A nanobody against the antidote protein HigA

The surface that this nanobody covers on its target, a bacterial addiction module antidote protein of the HigA family, takes in a proline-rich stretch near the N-terminus, the helix and loop that follow, and part of a later helix. Nothing here was made or tested in a laboratory; structures and binding effects alike are predictions.

Target sequence: MKMYNPPHPGEIIKGLWLDPMDITVTEAADAMGISRKTLSKIINGKGRVTPQIAVRLSITLGSSPESWLGHQAAWDLWQLEHNRPRINATPLAVSY

Starting nanobody: EVQLVESGGGLVQAGGSLRLSCVASGIPISLYMMAWYRQPPGNERDWVATIFDDITQYADSVKGRFTVSRDNAKNTLYLQMNSLEPEDTATYYCWDNRLKIWGQGTLVTVSS

Folding the sequences together gives this model.
Amino acid sequence: MKMYNPPHPGEIIKGLWLDPMDITVTEAADAMGISRKTLSKIINGKGRVTPQIAVRLSITLGSSPESWLGHQAAWDLWQLEHNRPRINATPLAVSY
Amino acid sequence: EVQLVESGGGLVQAGGSLRLSCVASGIPISLYMMAWYRQPPGNERDWVATIFDDITQYADSVKGRFTVSRDNAKNTLYLQMNSLEPEDTATYYCWDNRLKIWGQGTLVTVSS
């Protein structure tokens, strides 16, 4: 039952913190010590959660940096599988 | 069709406990951000708790007393409510944040 579109980390930020707690993007960005523009891009699925962003999210909102990075990785992998960019890689043959 | 059906509400004395259930059909709840809201009589719906993956969040008014959890095998979301107070009296709703759908609600009445 896995196969379904995982949420972008921005959807998680909005759905678990901002919307239920009536926190604005500006307030969250200020608390994280980043620009509103940077956070807005992440919220809208246009920006990435980098390791530094993951640390800031864990301090400001909670969870762990590893969890935030895991969600970003799940998103990235699903995009590759479903947007099907050409990947020039082949399995190594056993025994050459 | 996706449906959310709440159950487990009832009358309980202050200090008591209840566990609410929300059975989902048409979606695997493990892939969705799920929440509990409540609507006290004559008031607007207030957020109670949210769960996604291993992340849980609670409104300040219920922290330490309520626990949100899920059983993916039963496709069921739970709200364990302890140390209930008369102010917790409300209709409790299950909510799917991604699909924007509500359950029908289950009434909890806490008597003093």

Numbering runs sequentially along each chain, not by an antibody scheme. At the start, the binder's M33 in CDR1 rests on target E11, I12 and G15. In CDR2, F52 lies against target P7, I12, L16 and H71, while T50, I55 and Q57 cover target L16 and W17 between them. Framework W47 meets target P20 and M21. In CDR3, R98 hydrogen-bonds to the backbone of target N5 and forms a salt bridge with target E11.

Each round mutates the running best, initially the starting nanobody. Mutations come in groups, so explanations of their individual effects are inferences.

Q: Do L31Y, M33I and F52Y leave binding intact?

A: Yes, predicted binding is essentially untouched, and the starting design stays. Y31 reaches target M1, K2 and M3, where leucine had no steady contact. I33 trades target G15 for L16, and Y52 keeps the phenylalanine's partners. Binder R98 loses its salt bridge, which may offset the added packing.

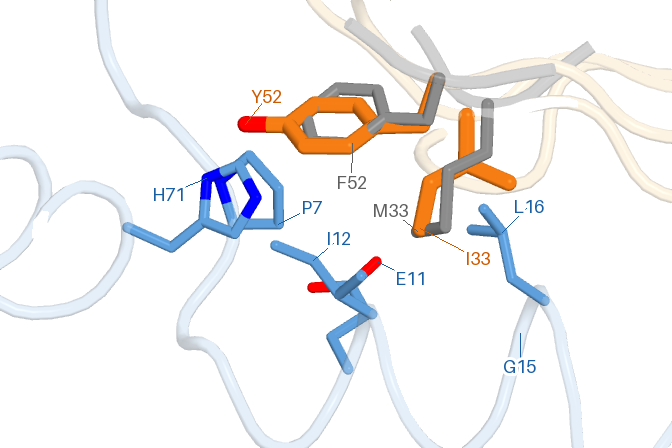
F52Y and M33I near target P7, E11, I12, G15, L16 and H71, with old side chains gray, new ones orange and target residues blue. These views use one predicted model apiece and draw its polar contacts as dashes; the text counts only contacts that most of the models share.

Q: Would the L31Y, M33I, N97R variant bind more weakly than the running best, or more strongly?

A: Much more strongly, by prediction, and it becomes the running best. In CDR3, N97 only grazed target G15; R97 packs there and forms salt bridges with target E11 and D19, despite the positive K14 nearby. Y31 brushes target Y4 through P7, I33 sits on target P7, E11 and L16, and binder R98 again loses its salt bridge. Since the first two mutations also appeared in the previous round, arginine pairing with two acids is the likeliest source of the gain.

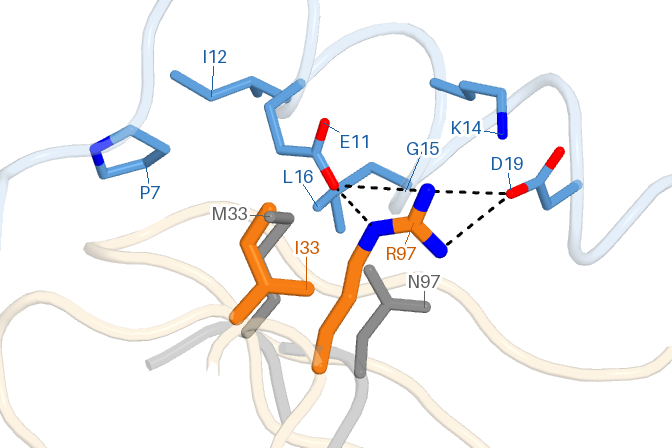
M33I and N97R near target P7, E11, G15, L16 and D19.

Q: Explain what T50V, F52W and R98L do to binding.

A: They are predicted to impair it severely and are dropped. No reliable bound structure emerges, so contacts cannot explain the loss. Previously T50 touched target L16, F52 sat among target P7, I12, L16 and H71, and R98 grazed target N5. Tryptophan may be too bulky for that site.

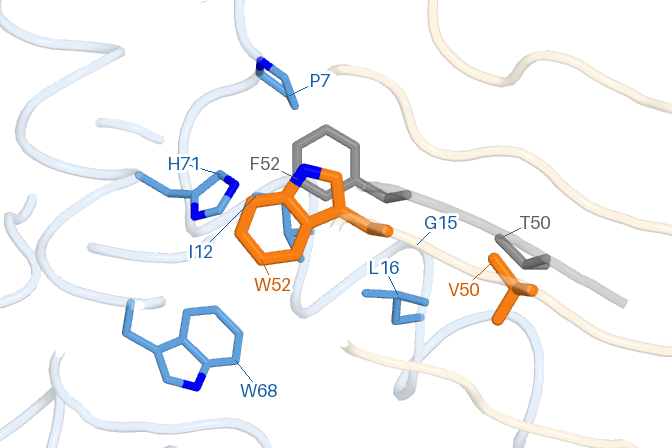
F52W and T50V near target P7, I12, L16 and H71.

Q: Up, down or flat: binding after G26D, I51L and R98S?

A: Down, in the prediction, so the running best stands. Binder positions 26 in CDR1 and 51 in CDR2 make no steady target contact before or after. S98 gives up only arginine's light touch on target N5. The contacts explain little; loop shape or overall charge might matter.

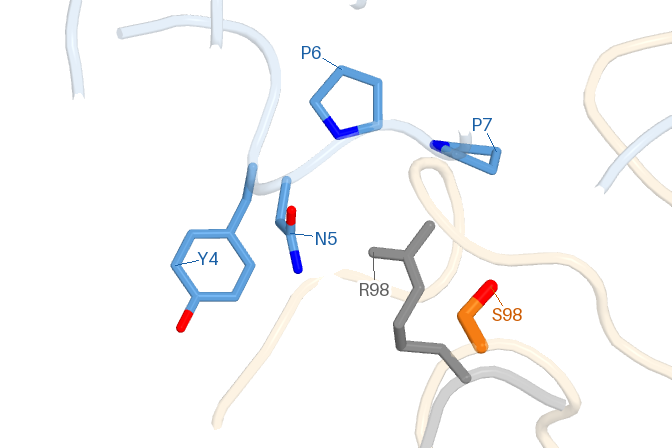
R98S near target Y4, N5, P6 and P7.

Q: Tighter or looser binding after G26S, I27F and F52V?

A: Looser, as modelled, and none is kept. The two CDR1 positions stay clear of the target. V52 holds target I12 and L16 but loses P7 and H71, probably because valine cannot span what a ring does. New contacts from binder I33 to target I12 and binder I55 to target S63 appear not to compensate.

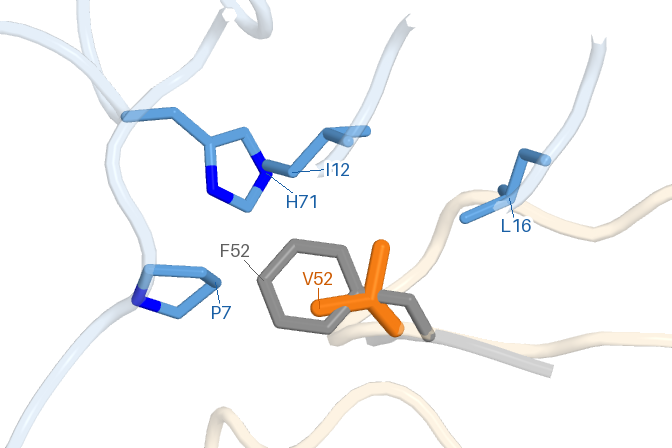
F52V near target P7, I12, L16 and H71.

Q: Does binding survive P28R, I33R and T50I?

A: No, it is predicted to suffer badly, and the variant is discarded. Its placement on the target is too uncertain to read. P28 had rested on target Y4, I33 on target P7, E11 and L16, and T50 on target L16. A long, charged arginine may fit poorly where compact isoleucine sat.

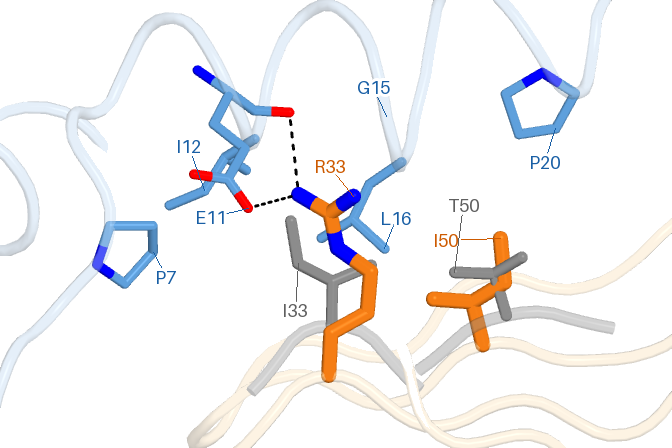
I33R and T50I near target P7, E11, I12 and L16.

Q: Would the F52H, D53Y, Q57L variant bind more weakly or more strongly?

A: Far more weakly, the prediction says, so it is set aside. The more polar H52 keeps target P7, I12 and L16 but loses H71. Y53 packs on target M1, M3 and H71, where aspartate only skimmed H71. L57 exchanges target L16 and M21 for W17. Binder D54 even gains a hydrogen bond to target S67, so these contacts do not readily explain the drop.

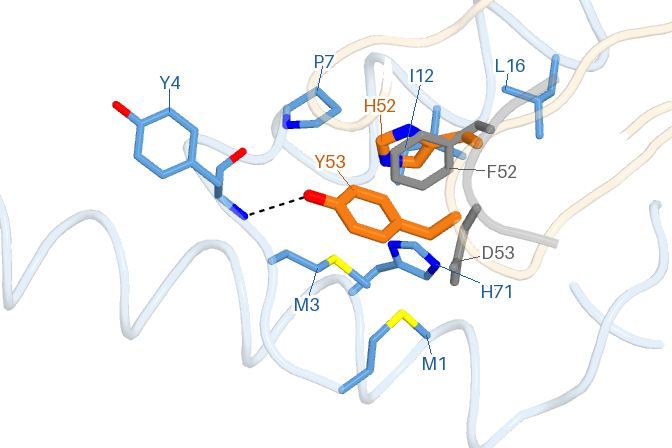
F52H and D53Y near target M1, M3, P7, I12, L16 and H71.

Q: Explain how I33W, R97E and R98I affect binding.

A: They sharply reduce predicted binding and are not kept. E97 loses both salt bridges and has no steady contact, as might be expected of an acid near target E11 and D19. The bulky W33 adds target G15, and I98 grazes target Y4, N5 and P7. The binder shifts, its Y32 hydrogen-bonding to the target backbone while its T50 leaves target L16.

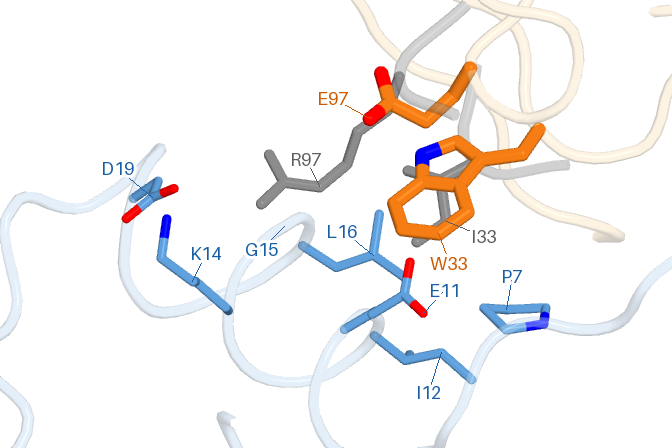
I33W and R97E near target E11, K14, G15, L16 and D19.

Q: Up, down or flat: binding after S30E, D54E and I55L?

A: Up, by prediction, and all three join the running best. In CDR2, E54 hydrogen-bonds to target S67, where aspartate had no steady contact; its extra methylene plausibly supplies the reach. L55 trades packing on target L16 for light touches on I12, L16, W17, S63, S67 and H71. Position 30 in CDR1 stays off the target.

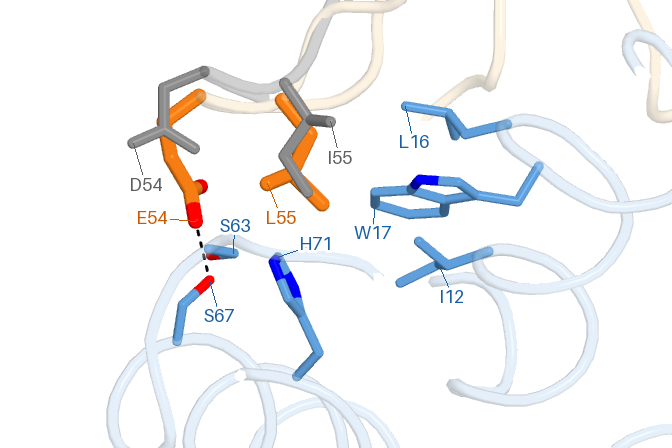
I55L and D54E near target I12, L16, W17, S63, S67 and H71.

Q: Tighter or looser binding after I33V, E54N and R97D?

A: Much looser, as computed, leaving the running best unchanged. D97 puts a negative charge beside target E11 and D19, probably turning attraction into repulsion. N54 loses the bond to target S67, and the smaller V33 gives up target P7, E11 and L16, touching just I12 and G15. The whole binder shifts.

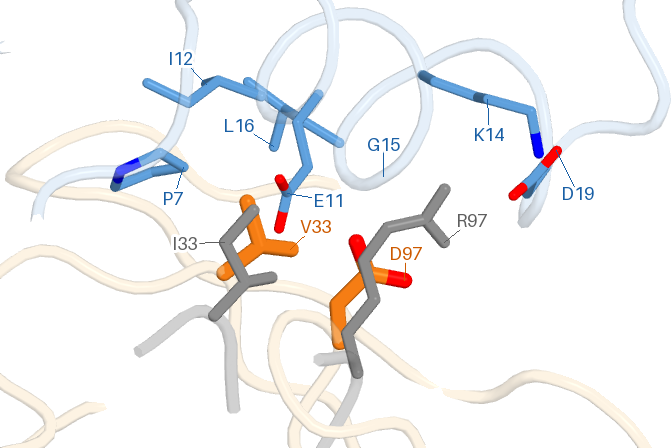
I33V and R97D near target P7, E11, I12, G15 and D19.

Q: Do Y31R, D53N and L55A leave binding intact?

A: No, predicted binding falls steeply, and they are dropped. R31 keeps target Y4 but loses M3. N53 also loses target M3 and only skims H71, while A55 is left grazing target L16. The binder moves, breaking the links from its E54 to target S67 and its R97 to target E11. Thinner packing may unsettle these polar contacts.

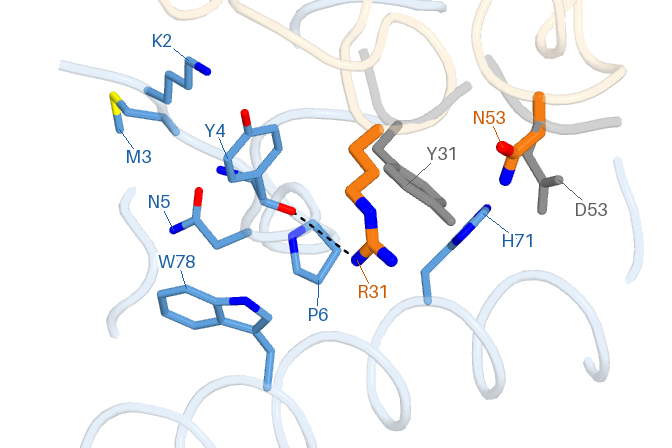
Y31R and D53N near target M3, Y4 and H71.

Q: Would the E54S, Q57Y, R97T variant bind more weakly or more strongly?

A: Far more weakly, according to the prediction, and it is discarded. No dependable binding arrangement is found, so the cause is uncertain. Threonine cannot replace R97's salt bridges, serine is shorter than the E54 that reached target S67, and tyrosine adds bulk where Q57 lay on target L16, W17 and M21.

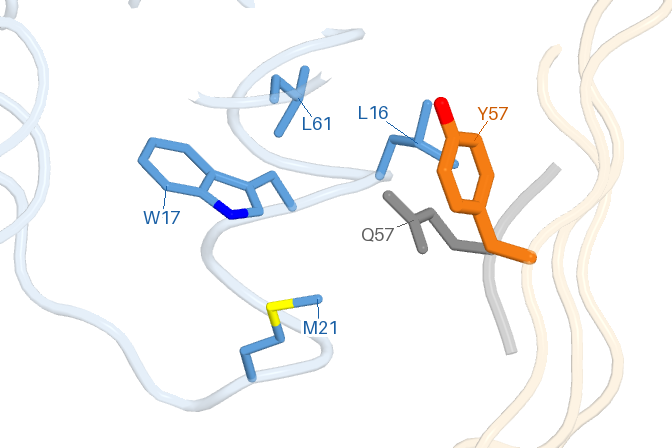
Q57Y near target L16, W17, M21 and L61.

Q: Explain what Y31F, F52A and D53S do to binding.

A: They are expected to weaken it greatly, so the running best holds. A52 touches target I12 and L16 but loses P7 and H71, echoing the earlier valine. F31 and S53 both lose target M3, and S53 merely brushes target H71. Removing the ring at 52 probably leaves a gap, though the other losses may contribute.

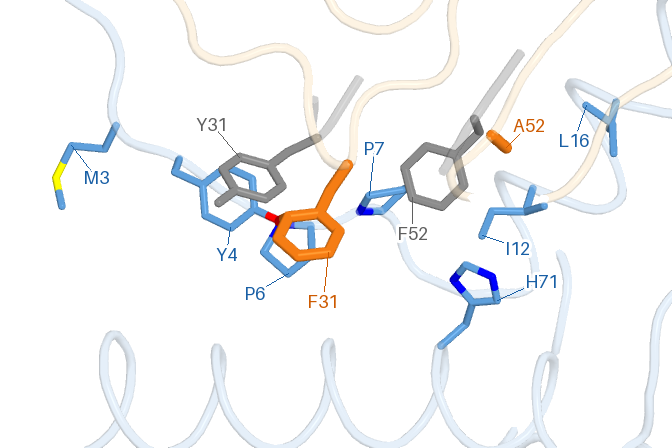
Y31F and F52A near target M3, Y4, P7, I12 and H71.

Q: Up, down or flat: binding after Y31L, T50A and L55E?

A: Far down, as modelled, and none is carried forward. L31 still meets target M3 and Y4, but A50 only grazes target L16. E55 packs on L16 and hydrogen-bonds to target S63, while binder E54 loses target S67 and binder W47 loses target M21. A charge beside this hydrophobic patch may cost more than its hydrogen bond returns.

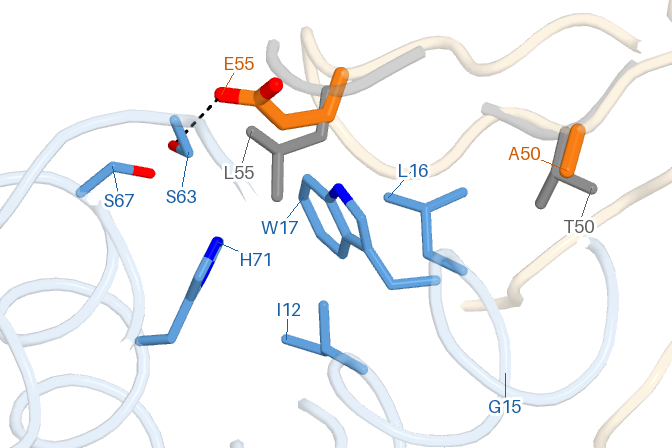
L55E and T50A near target L16, W17, S63 and S67.

Q: Tighter or looser binding after Y31W, Y32S and F52Y?

A: Tighter, by prediction, making this the running best. Tyrosine at 31 covered target M3 and Y4; tryptophan extends to K2 and P6 and hydrogen-bonds to the backbone of K2. Its broad ring and NH group seem well suited to this loop. Y52 keeps target P7, I12 and H71, and position 32 has no steady contact either way. Binder P28 gains target Y4, while binder I33 leaves target L16.

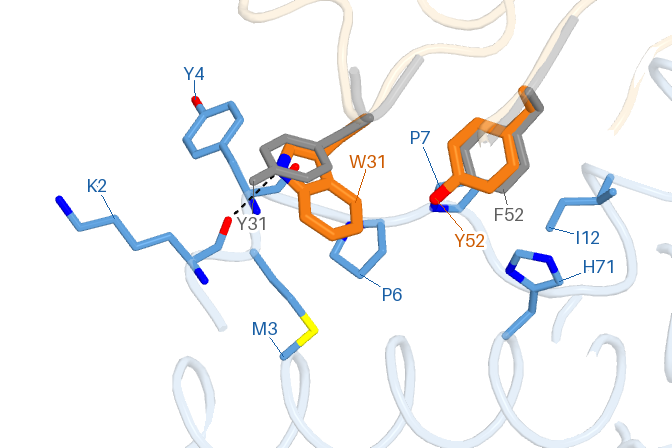
Y31W and F52Y near target K2, M3, Y4, P6, P7, I12 and H71.

Q: Does binding survive W31R, I33V and R98N?

A: No, the predicted loss is large, and they are dropped. R31 gives up all of tryptophan's contacts and only brushes target P7. V33 retreats from target P7, E11 and I12 to G15. N98 loses the backbone hydrogen bond that R98 now makes to target N5. Together they appear to release the target's N-terminal stretch.

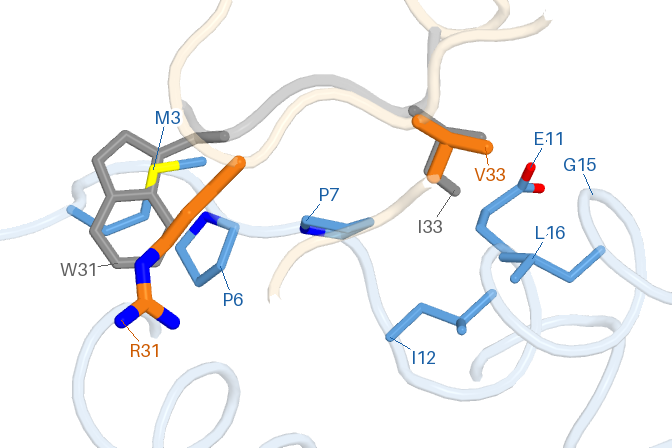
W31R and I33V near target M3, P6, P7, E11, I12 and G15.

Q: Would the I33V, D53N, R97L variant bind more weakly or more strongly?

A: Much more weakly, as computed, so it is not kept. L97 still touches target E11 but cannot form salt bridges, suggesting that packing alone is insufficient here. V33 loses target P7 and E11, and N53 leaves target H71 to graze S67. Binder Y52 gains a hydrogen bond to target H71, but binder E54 loses its own to target S67.

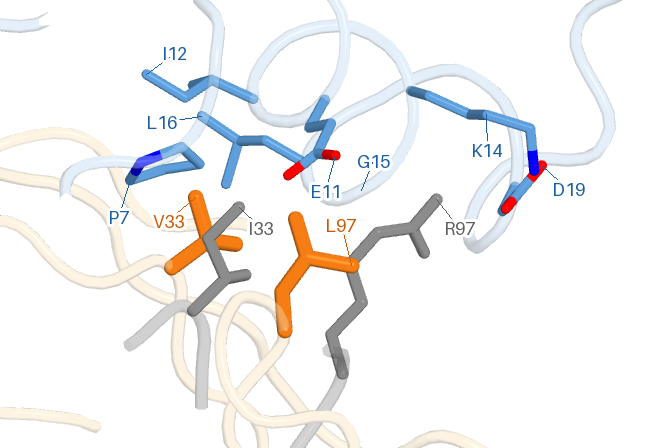
R97L and I33V near target P7, E11, I12, G15 and D19.

Q: Explain how I33L, Y52A and R97G affect binding.

A: They greatly impair predicted binding, and the running best remains. L33 touches only target G15, A52 retains only target I12, and G97 has no side chain to offer the acids. Binder R98 picks up a salt bridge with target E11, apparently too little to make up for these losses.

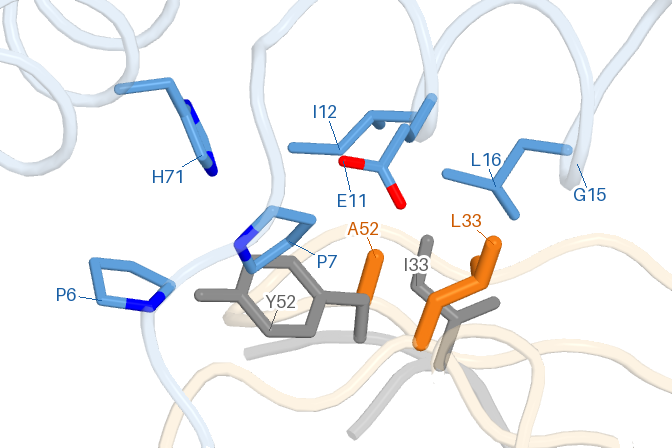
I33L and Y52A near target P7, E11, I12, G15 and H71.

The overall best is the design from round 15, which differs from the start by S30E, L31W, Y32S, M33I, F52Y, D54E, I55L and N97R. It is predicted to bind far better than the start, and its modelled interface is reliable.

Final nanobody: EVQLVESGGGLVQAGGSLRLSCVASGIPIEWSIMAWYRQPPGNERDWVATIYDELTQYADSVKGRFTVSRDNAKNTLYLQMNSLEPEDTATYYCWDRRLKIWGQGTLVTVSS

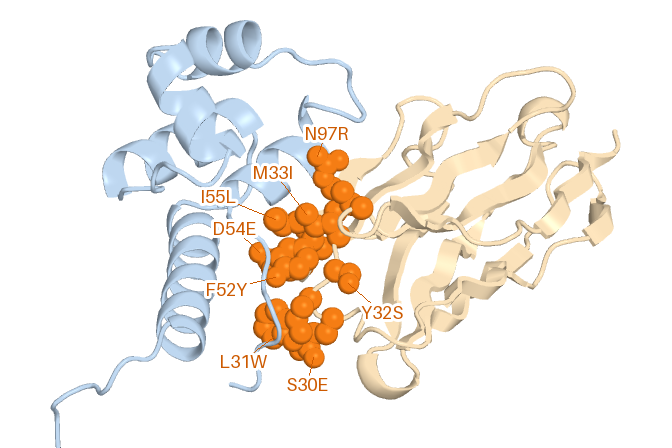
The final complex, with the target pale blue, the binder pale orange and side chains that differ from the start as orange spheres.

Against this target, the predictions favor arginine at binder position 97, bridging target E11 and D19. They favor tryptophan at 31 along target K2 to P6, isoleucine at 33 on target P7, E11 and I12, and phenylalanine or tyrosine at 52 between target P7, I12 and H71. Around these binder positions, E54 and R98 supply hydrogen bonds to target S67 and N5, while P28 covers target Y4, D53 target H71, T50 and Q57 target L16, and W47 target P20 and M21.

With the caution that no mutation was tried alone, the predictions argue against acidic or neutral replacements for R97, small side chains at 52, arginine at 31, alanine or glutamate at 55, and replacing I33 even with valine or leucine.